The target is cytochrome c oxidase subunit I from Betaproteobacteria.

Target sequence: MDGSAFRLSQLRGRWVLLQIDSGACAEGCGKKLLYMRQVRLAQGKDAERIERMWLLADGAPPDAALLRDHEGLRVARAPGRAFVAEFPAARSPADHIYLLDPLGNLVLRFPSDPDAQRMVKDLARLLRASRVG

Starting minibinder sequence: MTIDEFIEDLDEAIEEGASPLLIYLIILYFVREFKGDPEELEKRLEKIFKRLDKYDAPDYYDLEVAGKNPEEIKKEIKEELRKKR

Modelled complex:
């Protein structure tokens, strides 16, 4: 993990599955990472159009063993309260996975405890409709 | 993707009860990259929009994401089509 603050411009050009959660990564955080990995892989040849991002909500460092299970996952520190406030939440941003488009726009918030098969289908529909990313 | 293929994909999504937000987003992204005849696409989409006026499916994704509701996305779709004329 580098210590630099995250900027949305760093992700331009690809779709992004994103979570905002503590680096201490409790069960909910780990489940979101698993879903992000599985949903991306389920896109097959289009998986390369999707980045995965974990924005750390605190200073807790992620476990190295966890990061080995999520090769290619981008990890960065959330830039601050104002940035996090742009992510709508029913209770907490930590309850959700978010989707950003290749221009860095926030386009979807998945519900807490999402249906992975629906995530796969819906993302595939967006990727099929767009050739950008 | 041709207009016919795209409309078929939309019809399938509607029949499967996809979120209204997702349907409008699918349309927006297709329109942004579409390079064919915009008047033909607009005619086909007007039929879809009329169908969506009666469409009653739960919104799985919550309309507050990105500060846009389906009506705002529909306006954006129409502006994108206007730019292509």
């Amino acid at each position: 993990m580098d210590g630099s603050a995250f900027r949305l411009s760093q992700l331009r050009g690809r779709w992004v599955l994103l979570q905002i959660d503590s680096g201490a990564c409790a069960e909910g955080c780990g489940k979101k990472l698993l879903y992000m990995r599985q949903v991306r892989l389920a896109q097959g040849k289009d998986a390369e159009r999707i980045e995965r991002m974990w924005l750390l909500a605190d200073g807790a460092p992620p476990d190295a063993a966890l990061l080995r299970d999520h090769e290619g996952l981008r990890v960065a520190r959330a830039p601050g309260r104002a940035f996090v406030a742009e992510f709508p939440a029913a209770r907490s941003p930590a309850d959700h996975i978010y989707l950003l488009d290749p221009l860095g726009n926030l386009v979807l918030r998945f519900p807490s405890d999402p249906d992975a098969q629906r995530m796969v289908k819906d993302l595939a529909r967006l990727l099929r409709a767009s050739r950008v990313g | 993707m041709t207009i016919d293929e795209f409309i078929e994909d939309l019809d399938e999504a509607i029949e499967e009860g996809a979120s209204p937000l997702l349907i409008y987003l699918i349309i927006l992204y297709f329109v942004r990259e579409f390079k064919g005849d915009p008047e033909e696409l607009e005619k086909r989409l007007e039929k879809i929009f009329k169908r969506l006026d009666k469409y009653d499916a739960p919104d799985y994704y919550d309309l507050e994401v990105a500060g846009k509701n389906p009506e705002e996305i529909k306006k954006e779709i129409k502006e994108e089509l206007r730019k292509k004329r």

None of these binders has been made or tested, so every structure and binding effect is a prediction.

The first step changes L to E at position 22 and Y to F at position 61. Binder L22, in helix 2, rests against target D122 and L126, while loop residue Y61 contacts target L108 and F110 and hydrogen-bonds to D122. With these substitutions, the predicted association deteriorates sharply, and the starting design remains the baseline. E22 puts a negative charge beside target D122, and F61 only grazes target R118. Charge repulsion and the lost hydrogen bond are both plausible causes, but their shares cannot be separated.

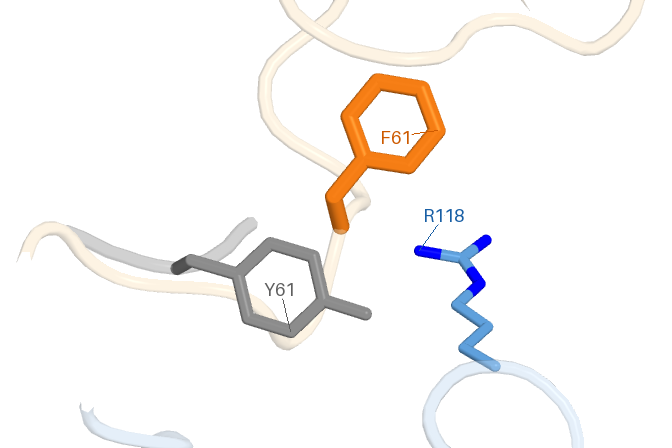
Y to F at position 61 near target R118, with the old binder laid onto the new pose, the old side chain gray, the new one orange and the target blue. Throughout, dashed lines are the polar contacts of just the one model drawn; some don't hold up in repeat predictions, and the text doesn't count them.

Next come A to G at position 13 and A to F at position 66. Binder A13, in helix 1, touches target R125, and loop residue A66 just reaches target P88. Binding is predicted to be about as strong as the baseline's, and neither substitution is kept. G13 nearly loses R125, F66 lies against target L106 and V107, and binder E16 loses its salt bridge to target K121. The gains and losses may cancel.

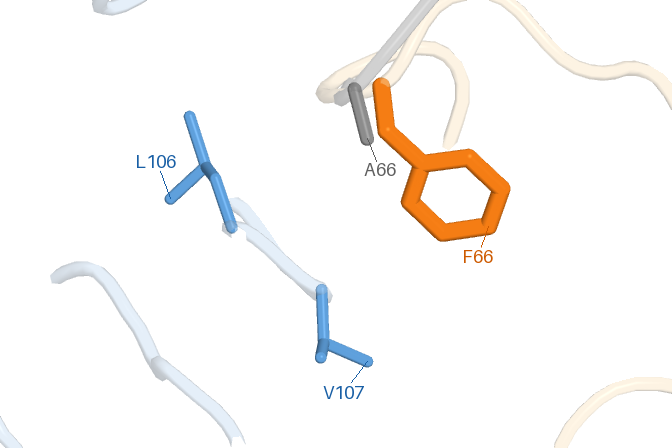
A to F at position 66, with target L106 and V107.

Y to R at position 29 replaces a helix 2 residue that contacts target W15, L126 and S130 and hydrogen-bonds to D101. Against the baseline, it likely ties on binding and is not retained. R29 keeps contact with W15 and forms a salt bridge with D101, which may compensate for the ring's broader packing.

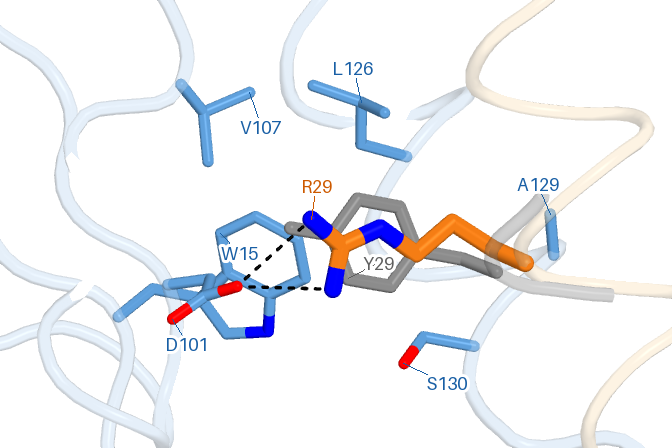
Y to R at position 29, with target W15, D101, L126 and S130.

I to L at position 26 alters a helix 2 side chain that leans on target R125. The computed comparison comes out about even, so isoleucine stays. Binder L26 reaches target L126 as well as R125, but this rearrangement of a similarly sized hydrophobic group apparently adds little.

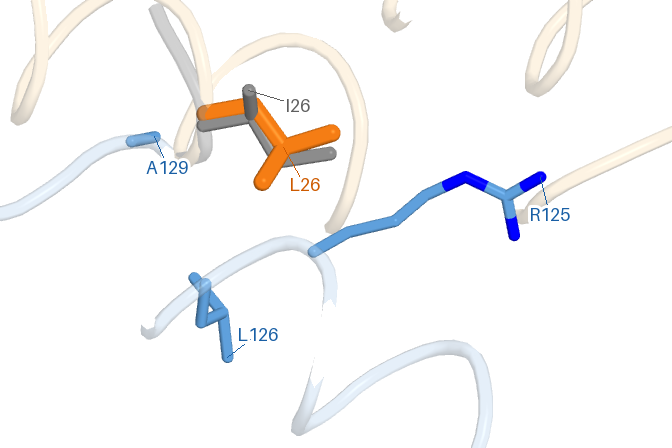
I to L at position 26, with target R125, L126 and A129.

L to P at position 63 changes a loop residue with no lasting target contact. In this binder, the substitution boosts predicted binding, and it enters the baseline. P63 makes no lasting contact either, and binder Y29 loses touch with target L126, so the contacts do not explain the gain. Proline restricts the backbone and might hold the loop in a useful shape.

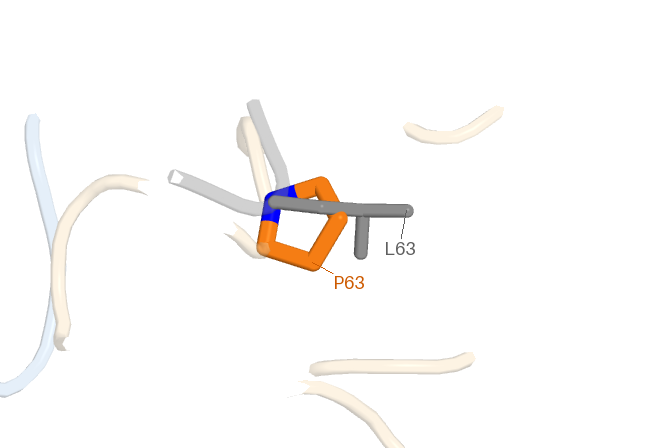
L to P at position 63, with no target residue close enough to draw.

The next step changes L to F at position 22, where the leucine sits against target D122 and L126. This leaves a weaker binder in the prediction, and it is dropped. F22 keeps those neighbours and adds target R125. More contact need not mean a better fit, and the rigid ring may be too bulky here.

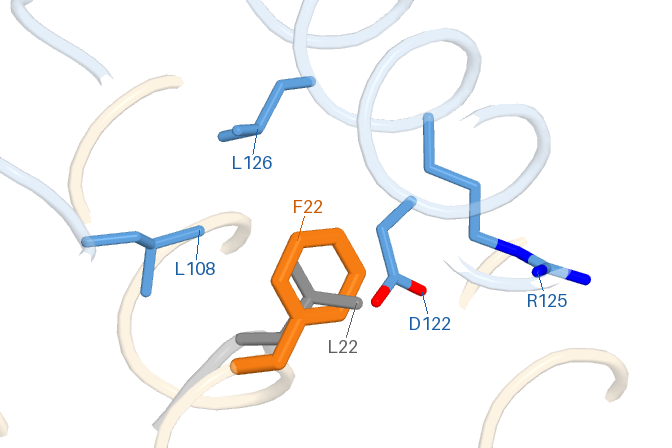
L to F at position 22, with target L108, D122, R125 and L126.

F to M at position 30 replaces a helix 2 ring that only brushes target A129. With methionine, the modelled association seems to hold, and the baseline is unchanged. M30 settles against target A129 and V132, while binder E33 loses its packing and backbone hydrogen bond with V132. One set of contacts may simply replace another.

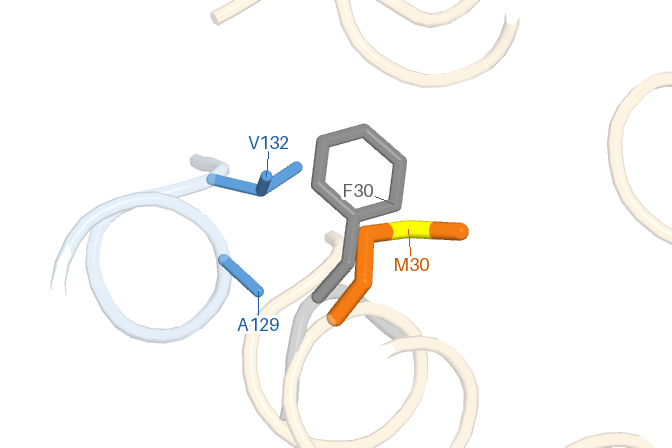
F to M at position 30, with target A129 and V132.

I to T at position 26 returns to the isoleucine beside target R125. The variant is predicted to bind more strongly than the baseline, and T26 is carried forward with P63. Threonine contacts target R125 and L126, binder D9 gains packing against target R128, and binder Y29 regains L126. Leucine also reaches L126 without benefit, so that contact alone is an unlikely explanation. A smaller, more polar side chain may sit more comfortably beside the arginine.

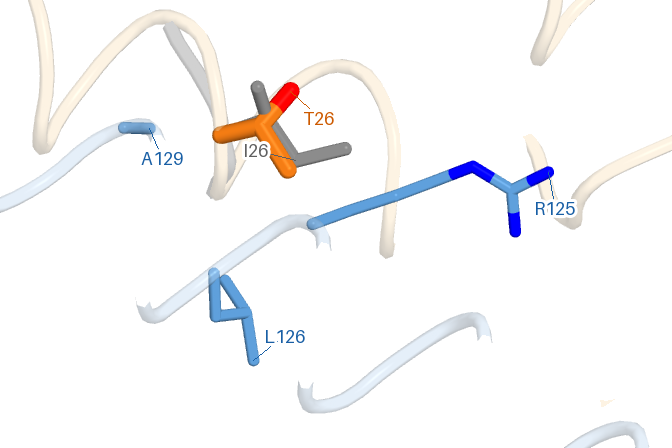
I to T at position 26, with target R125, L126 and A129.

E to D at position 16 comes with E to F at position 33. In this baseline, binder E16 in helix 1 pairs with target R125, while E33 in helix 2 contacts target S130 and V132 and hydrogen-bonds to the backbone of R131 and V132. Against the baseline, the pair likely ties on binding and is set aside. D16 forms salt bridges with target K121 and R125, and F33 keeps the packing without the hydrogen bonds. This suggests that a shorter acid can serve at 16 and that the bonds at 33 are dispensable, though opposing effects could be hidden.

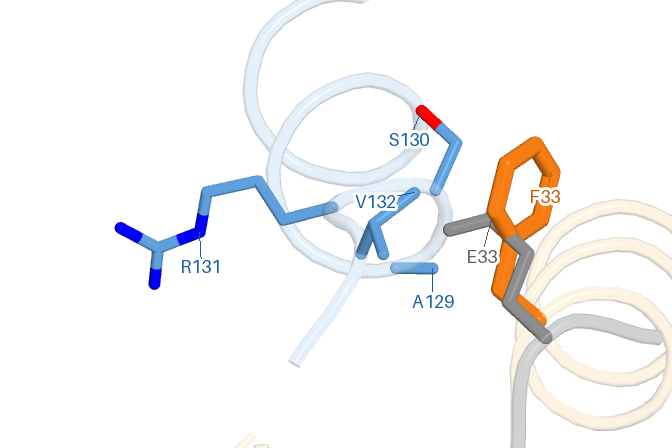
E to F at position 33, with target A129, S130, R131 and V132.

The following step changes Y to P at position 60 and A to I at position 66, both in the binder's loop. Y60 contacts target P111 and R118 and hydrogen-bonds to the backbone of D115, while A66 now touches target V107. The computed comparison favors the variant, and both substitutions join the baseline. P60 retains only R118, I66 stays on V107, and binder L25 loses target V107 and L108. These contacts do not account for the gain. A stiffer loop or a larger hydrophobic surface against V107 could contribute, but neither substitution is tested alone.

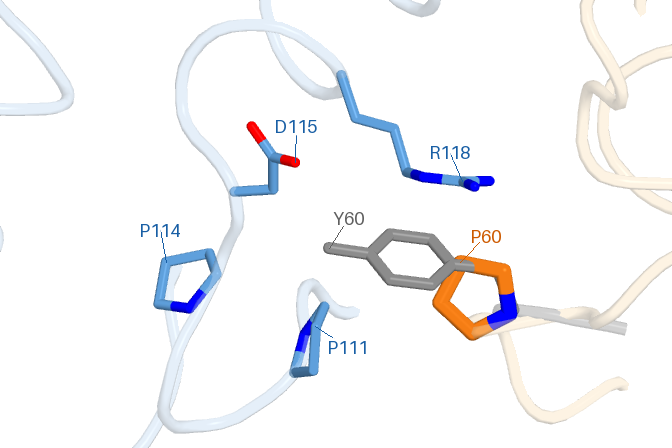
Y to P at position 60, with target P111, P114, D115 and R118.

E to Y at position 5 is combined with Y to V at position 61. Binder E5, in helix 1, has no persistent target partner, whereas Y61 lies against target L108 and F110 and hydrogen-bonds to D122. In this binder, the pair reduces predicted binding and is discarded. Y5 also finds no partner, and V61 trades the tyrosine's contacts for target R118. Position 61 is the likelier cause, since valine has neither the reach nor the hydroxyl of tyrosine.

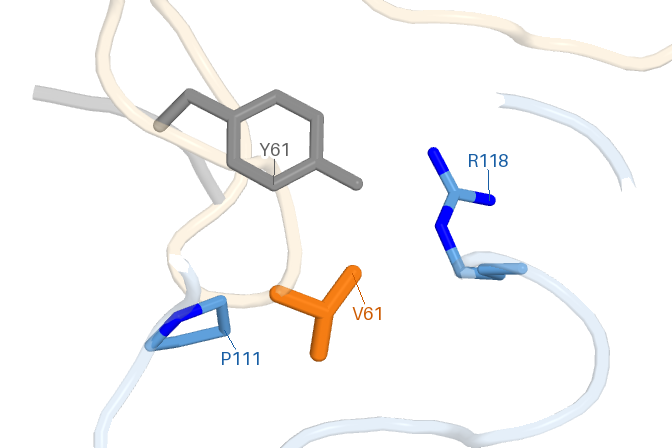
Y to V at position 61, with target P111 and R118 and the old binder laid onto the new pose.

Next are E to I at position 16 and P to S at position 60. Binder E16 now forms salt bridges with target K121 and R125, and P60 rests on target R118. The substitutions leave a much weaker binder in the prediction, and neither is kept. I16 only skims the basic pair, S60 hardly reaches target P111, and binder Y61 loses target L108. Lost charge pairing and a looser loop may both contribute.

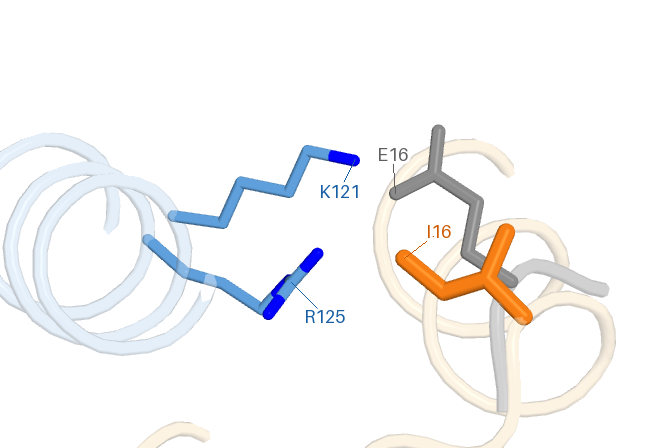
E to I at position 16, with target K121 and R125.

E to P at position 16 changes the same partner of target K121 and R125, this time alone. With proline, the modelled association deteriorates, so glutamate stays. P16 has no stable target contact, binder L22 loses R125, and binder T26 loses target L126. The missing acid fits the isoleucine result too, although proline may also disturb helix 1.

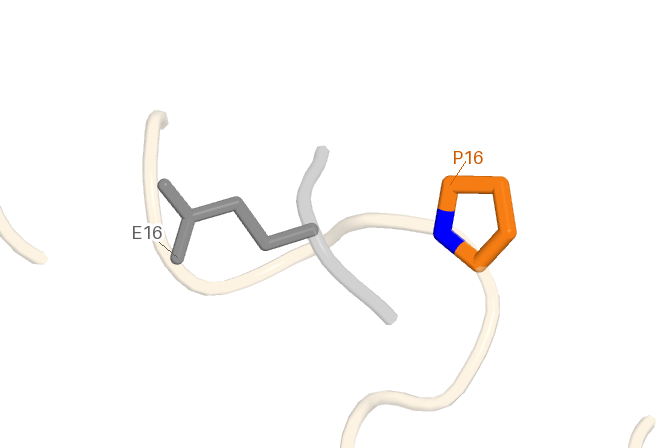
E to P at position 16, with the old binder laid onto the new pose and no target residue close enough to draw.

L to Q at position 22 accompanies Y to H at position 29. Binder L22 contacts target D122, R125 and L126, while Y29 contacts target W15, L126 and S130 and hydrogen-bonds to D101. The variant is predicted to bind far less strongly than the baseline and is dropped. Q22 exchanges its packing for a hydrogen bond to D122, H29 retains only W15, and binder Y61 loses target L108 and F110. The new bond probably cannot repay so much lost packing, though either substitution could dominate.

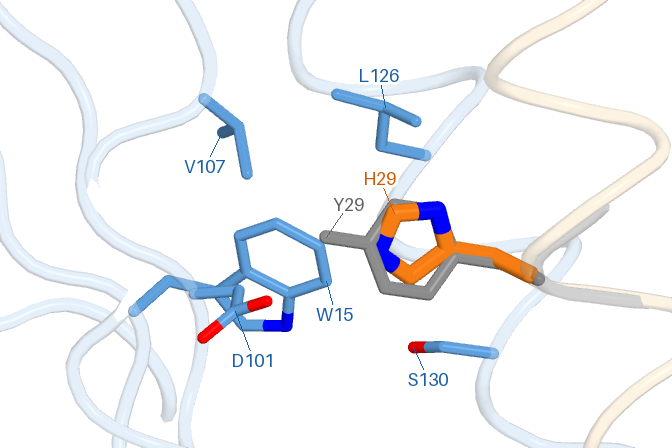
Y to H at position 29, with target W15, D101, L126 and S130.

L to R at position 22 again replaces the leucine lying against target D122, R125 and L126. Against the baseline, it likely loses on binding by a wide margin, and leucine remains. R22 forms a salt bridge with D122 but approaches the positive charges of target R118 and R125, and binder Y61 again loses target L108 and F110. With the earlier glutamate, this suggests that either charge meets a repelling neighbour here.

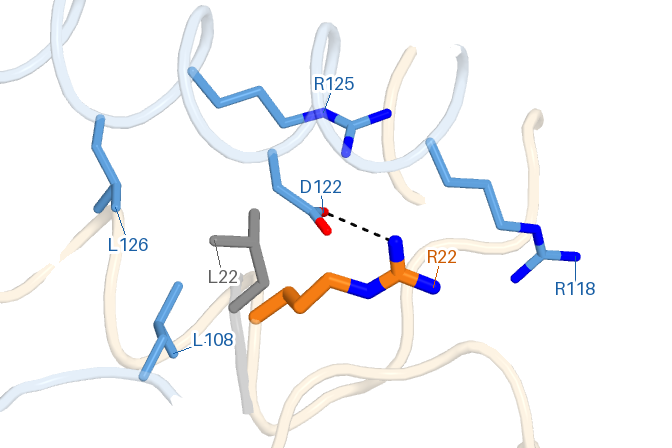
L to R at position 22, with target R118, D122, R125 and L126.

E to G at position 33 removes a side chain that lies along target S130, R131 and V132 and hydrogen-bonds to that stretch. Computed binding is roughly equivalent to that of the baseline, which stands. G33 makes no lasting contact, while binder F30 settles against target A129. Hydrogen bonds at the end of the target chain may be worth little because that segment is flexible and water competes for them.

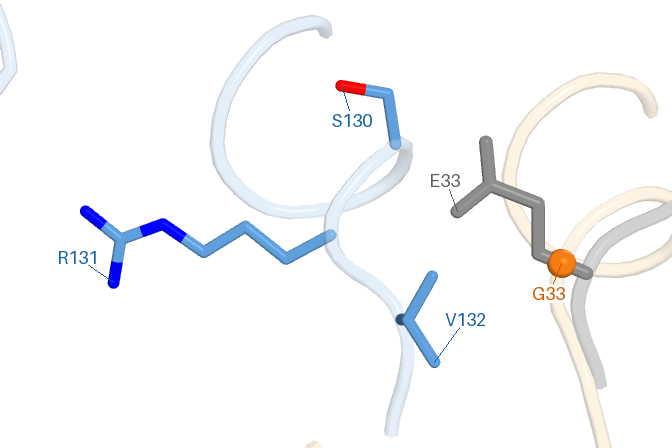
E to G at position 33, with target S130, R131 and V132.

E to W at position 5 is paired with Y to W at position 29. Binder E5 has no regular target contact, while Y29 touches target W15, L126 and S130 and hydrogen-bonds to D101. In this binder, the pair reduces predicted binding and is not adopted. W5 stays unengaged. W29 contacts target W15, D101, P102, L103 and S130 but lacks the hydrogen bond. Tyrosine and arginine both bond to D101, whereas histidine and tryptophan do not, so that bond may matter, although neither of the latter is tested alone.

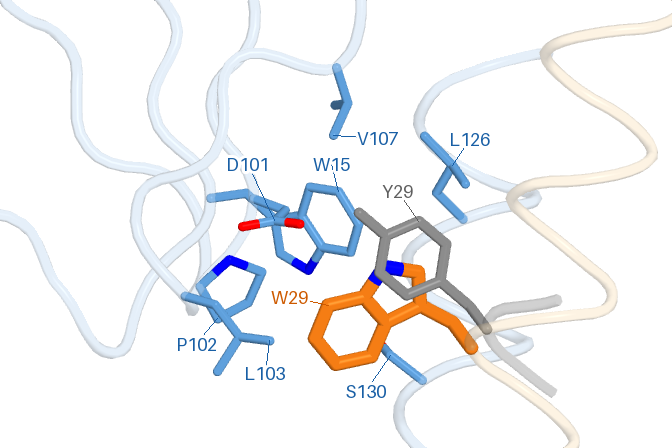
Y to W at position 29, with target W15, D101, P102, L103 and S130.

F to Y at position 30 comes with Y to F at position 61. Binder F30 grazes target A129, and Y61 contacts target L108 and F110 while hydrogen-bonding to D122. The pair leaves a weaker binder in the prediction and is set aside. Y30 still only grazes A129, but F61 shifts to target P114, D115 and R118. Phenylalanine also leaves the tyrosine's site in the first step, which suggests that the hydroxyl holds the ring in place.

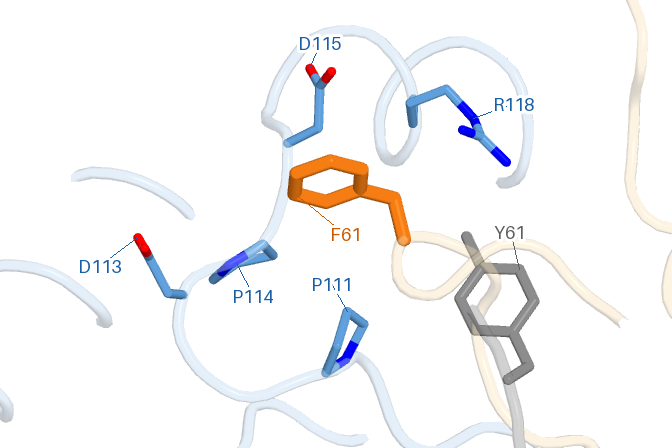
Y to F at position 61, with target P114, D115 and R118 and the old binder laid onto the new pose.

L to A at position 21 shortens a helix 2 residue that now makes only glancing contact with target L108. With alanine, the predicted association deteriorates, and leucine is retained. A21 has no lasting target contact, and binder V65 loses target L106, although other contacts appear nearby. The direct loss seems too small to explain the result, and L21 may help support the binder's own structure.

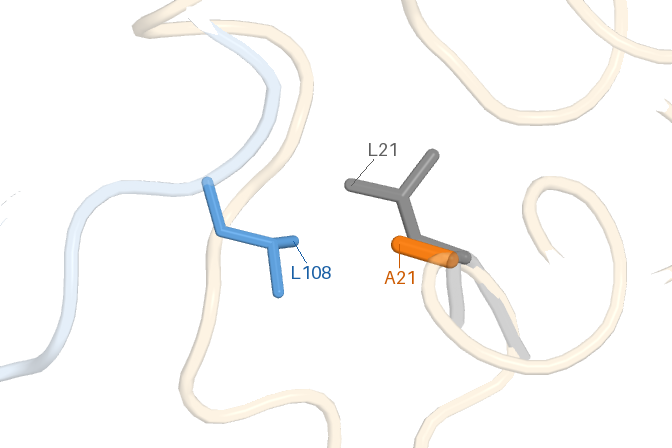
L to A at position 21, with target L108.

The best design carries I to T at position 26, Y to P at position 60, L to P at position 63 and A to I at position 66. It is predicted to bind far better than the starting design, and its interface is modelled with confidence.

Final sequence: MTIDEFIEDLDEAIEEGASPLLIYLTILYFVREFKGDPEELEKRLEKIFKRLDKYDAPDPYDPEVIGKNPEEIKKEIKEELRKKR

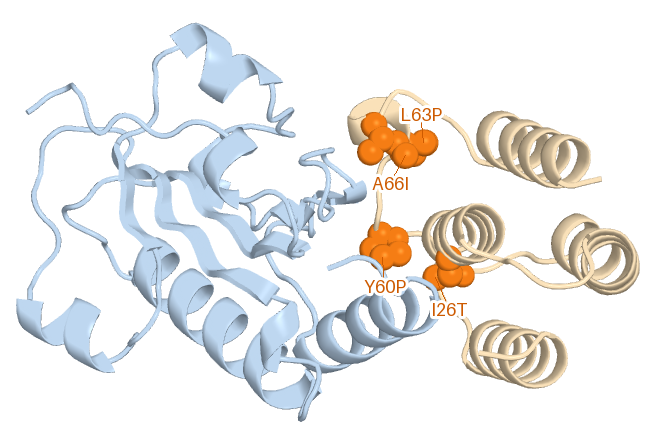
The final complex, with the target pale blue, the binder pale orange and the side chains that differ from the start as orange spheres.

The predictions favor an interface carried by binder positions 16, 22, 29 and 61. Position 22 suits a medium-sized hydrophobic side chain, here leucine, against target D122, R125 and L126. Position 61 suits tyrosine, with its ring on target L108 and F110 and its hydroxyl on D122, although every replacement comes with a second substitution. Position 29 suits tyrosine or arginine, each of which touches target W15 and bonds to D101. Position 16 suits an acid facing target K121 and R125.

Around these, the predictions favor leucine at binder position 21, threonine at 26, proline at 63, and proline at 60 together with isoleucine at 66. Position 33 tolerates very different side chains, and position 30 accepts methionine. The predictions argue against a charged, polar or aromatic residue at 22, and against giving up the acid at 16, the tyrosine at 61 or the bond from position 29 to target D101.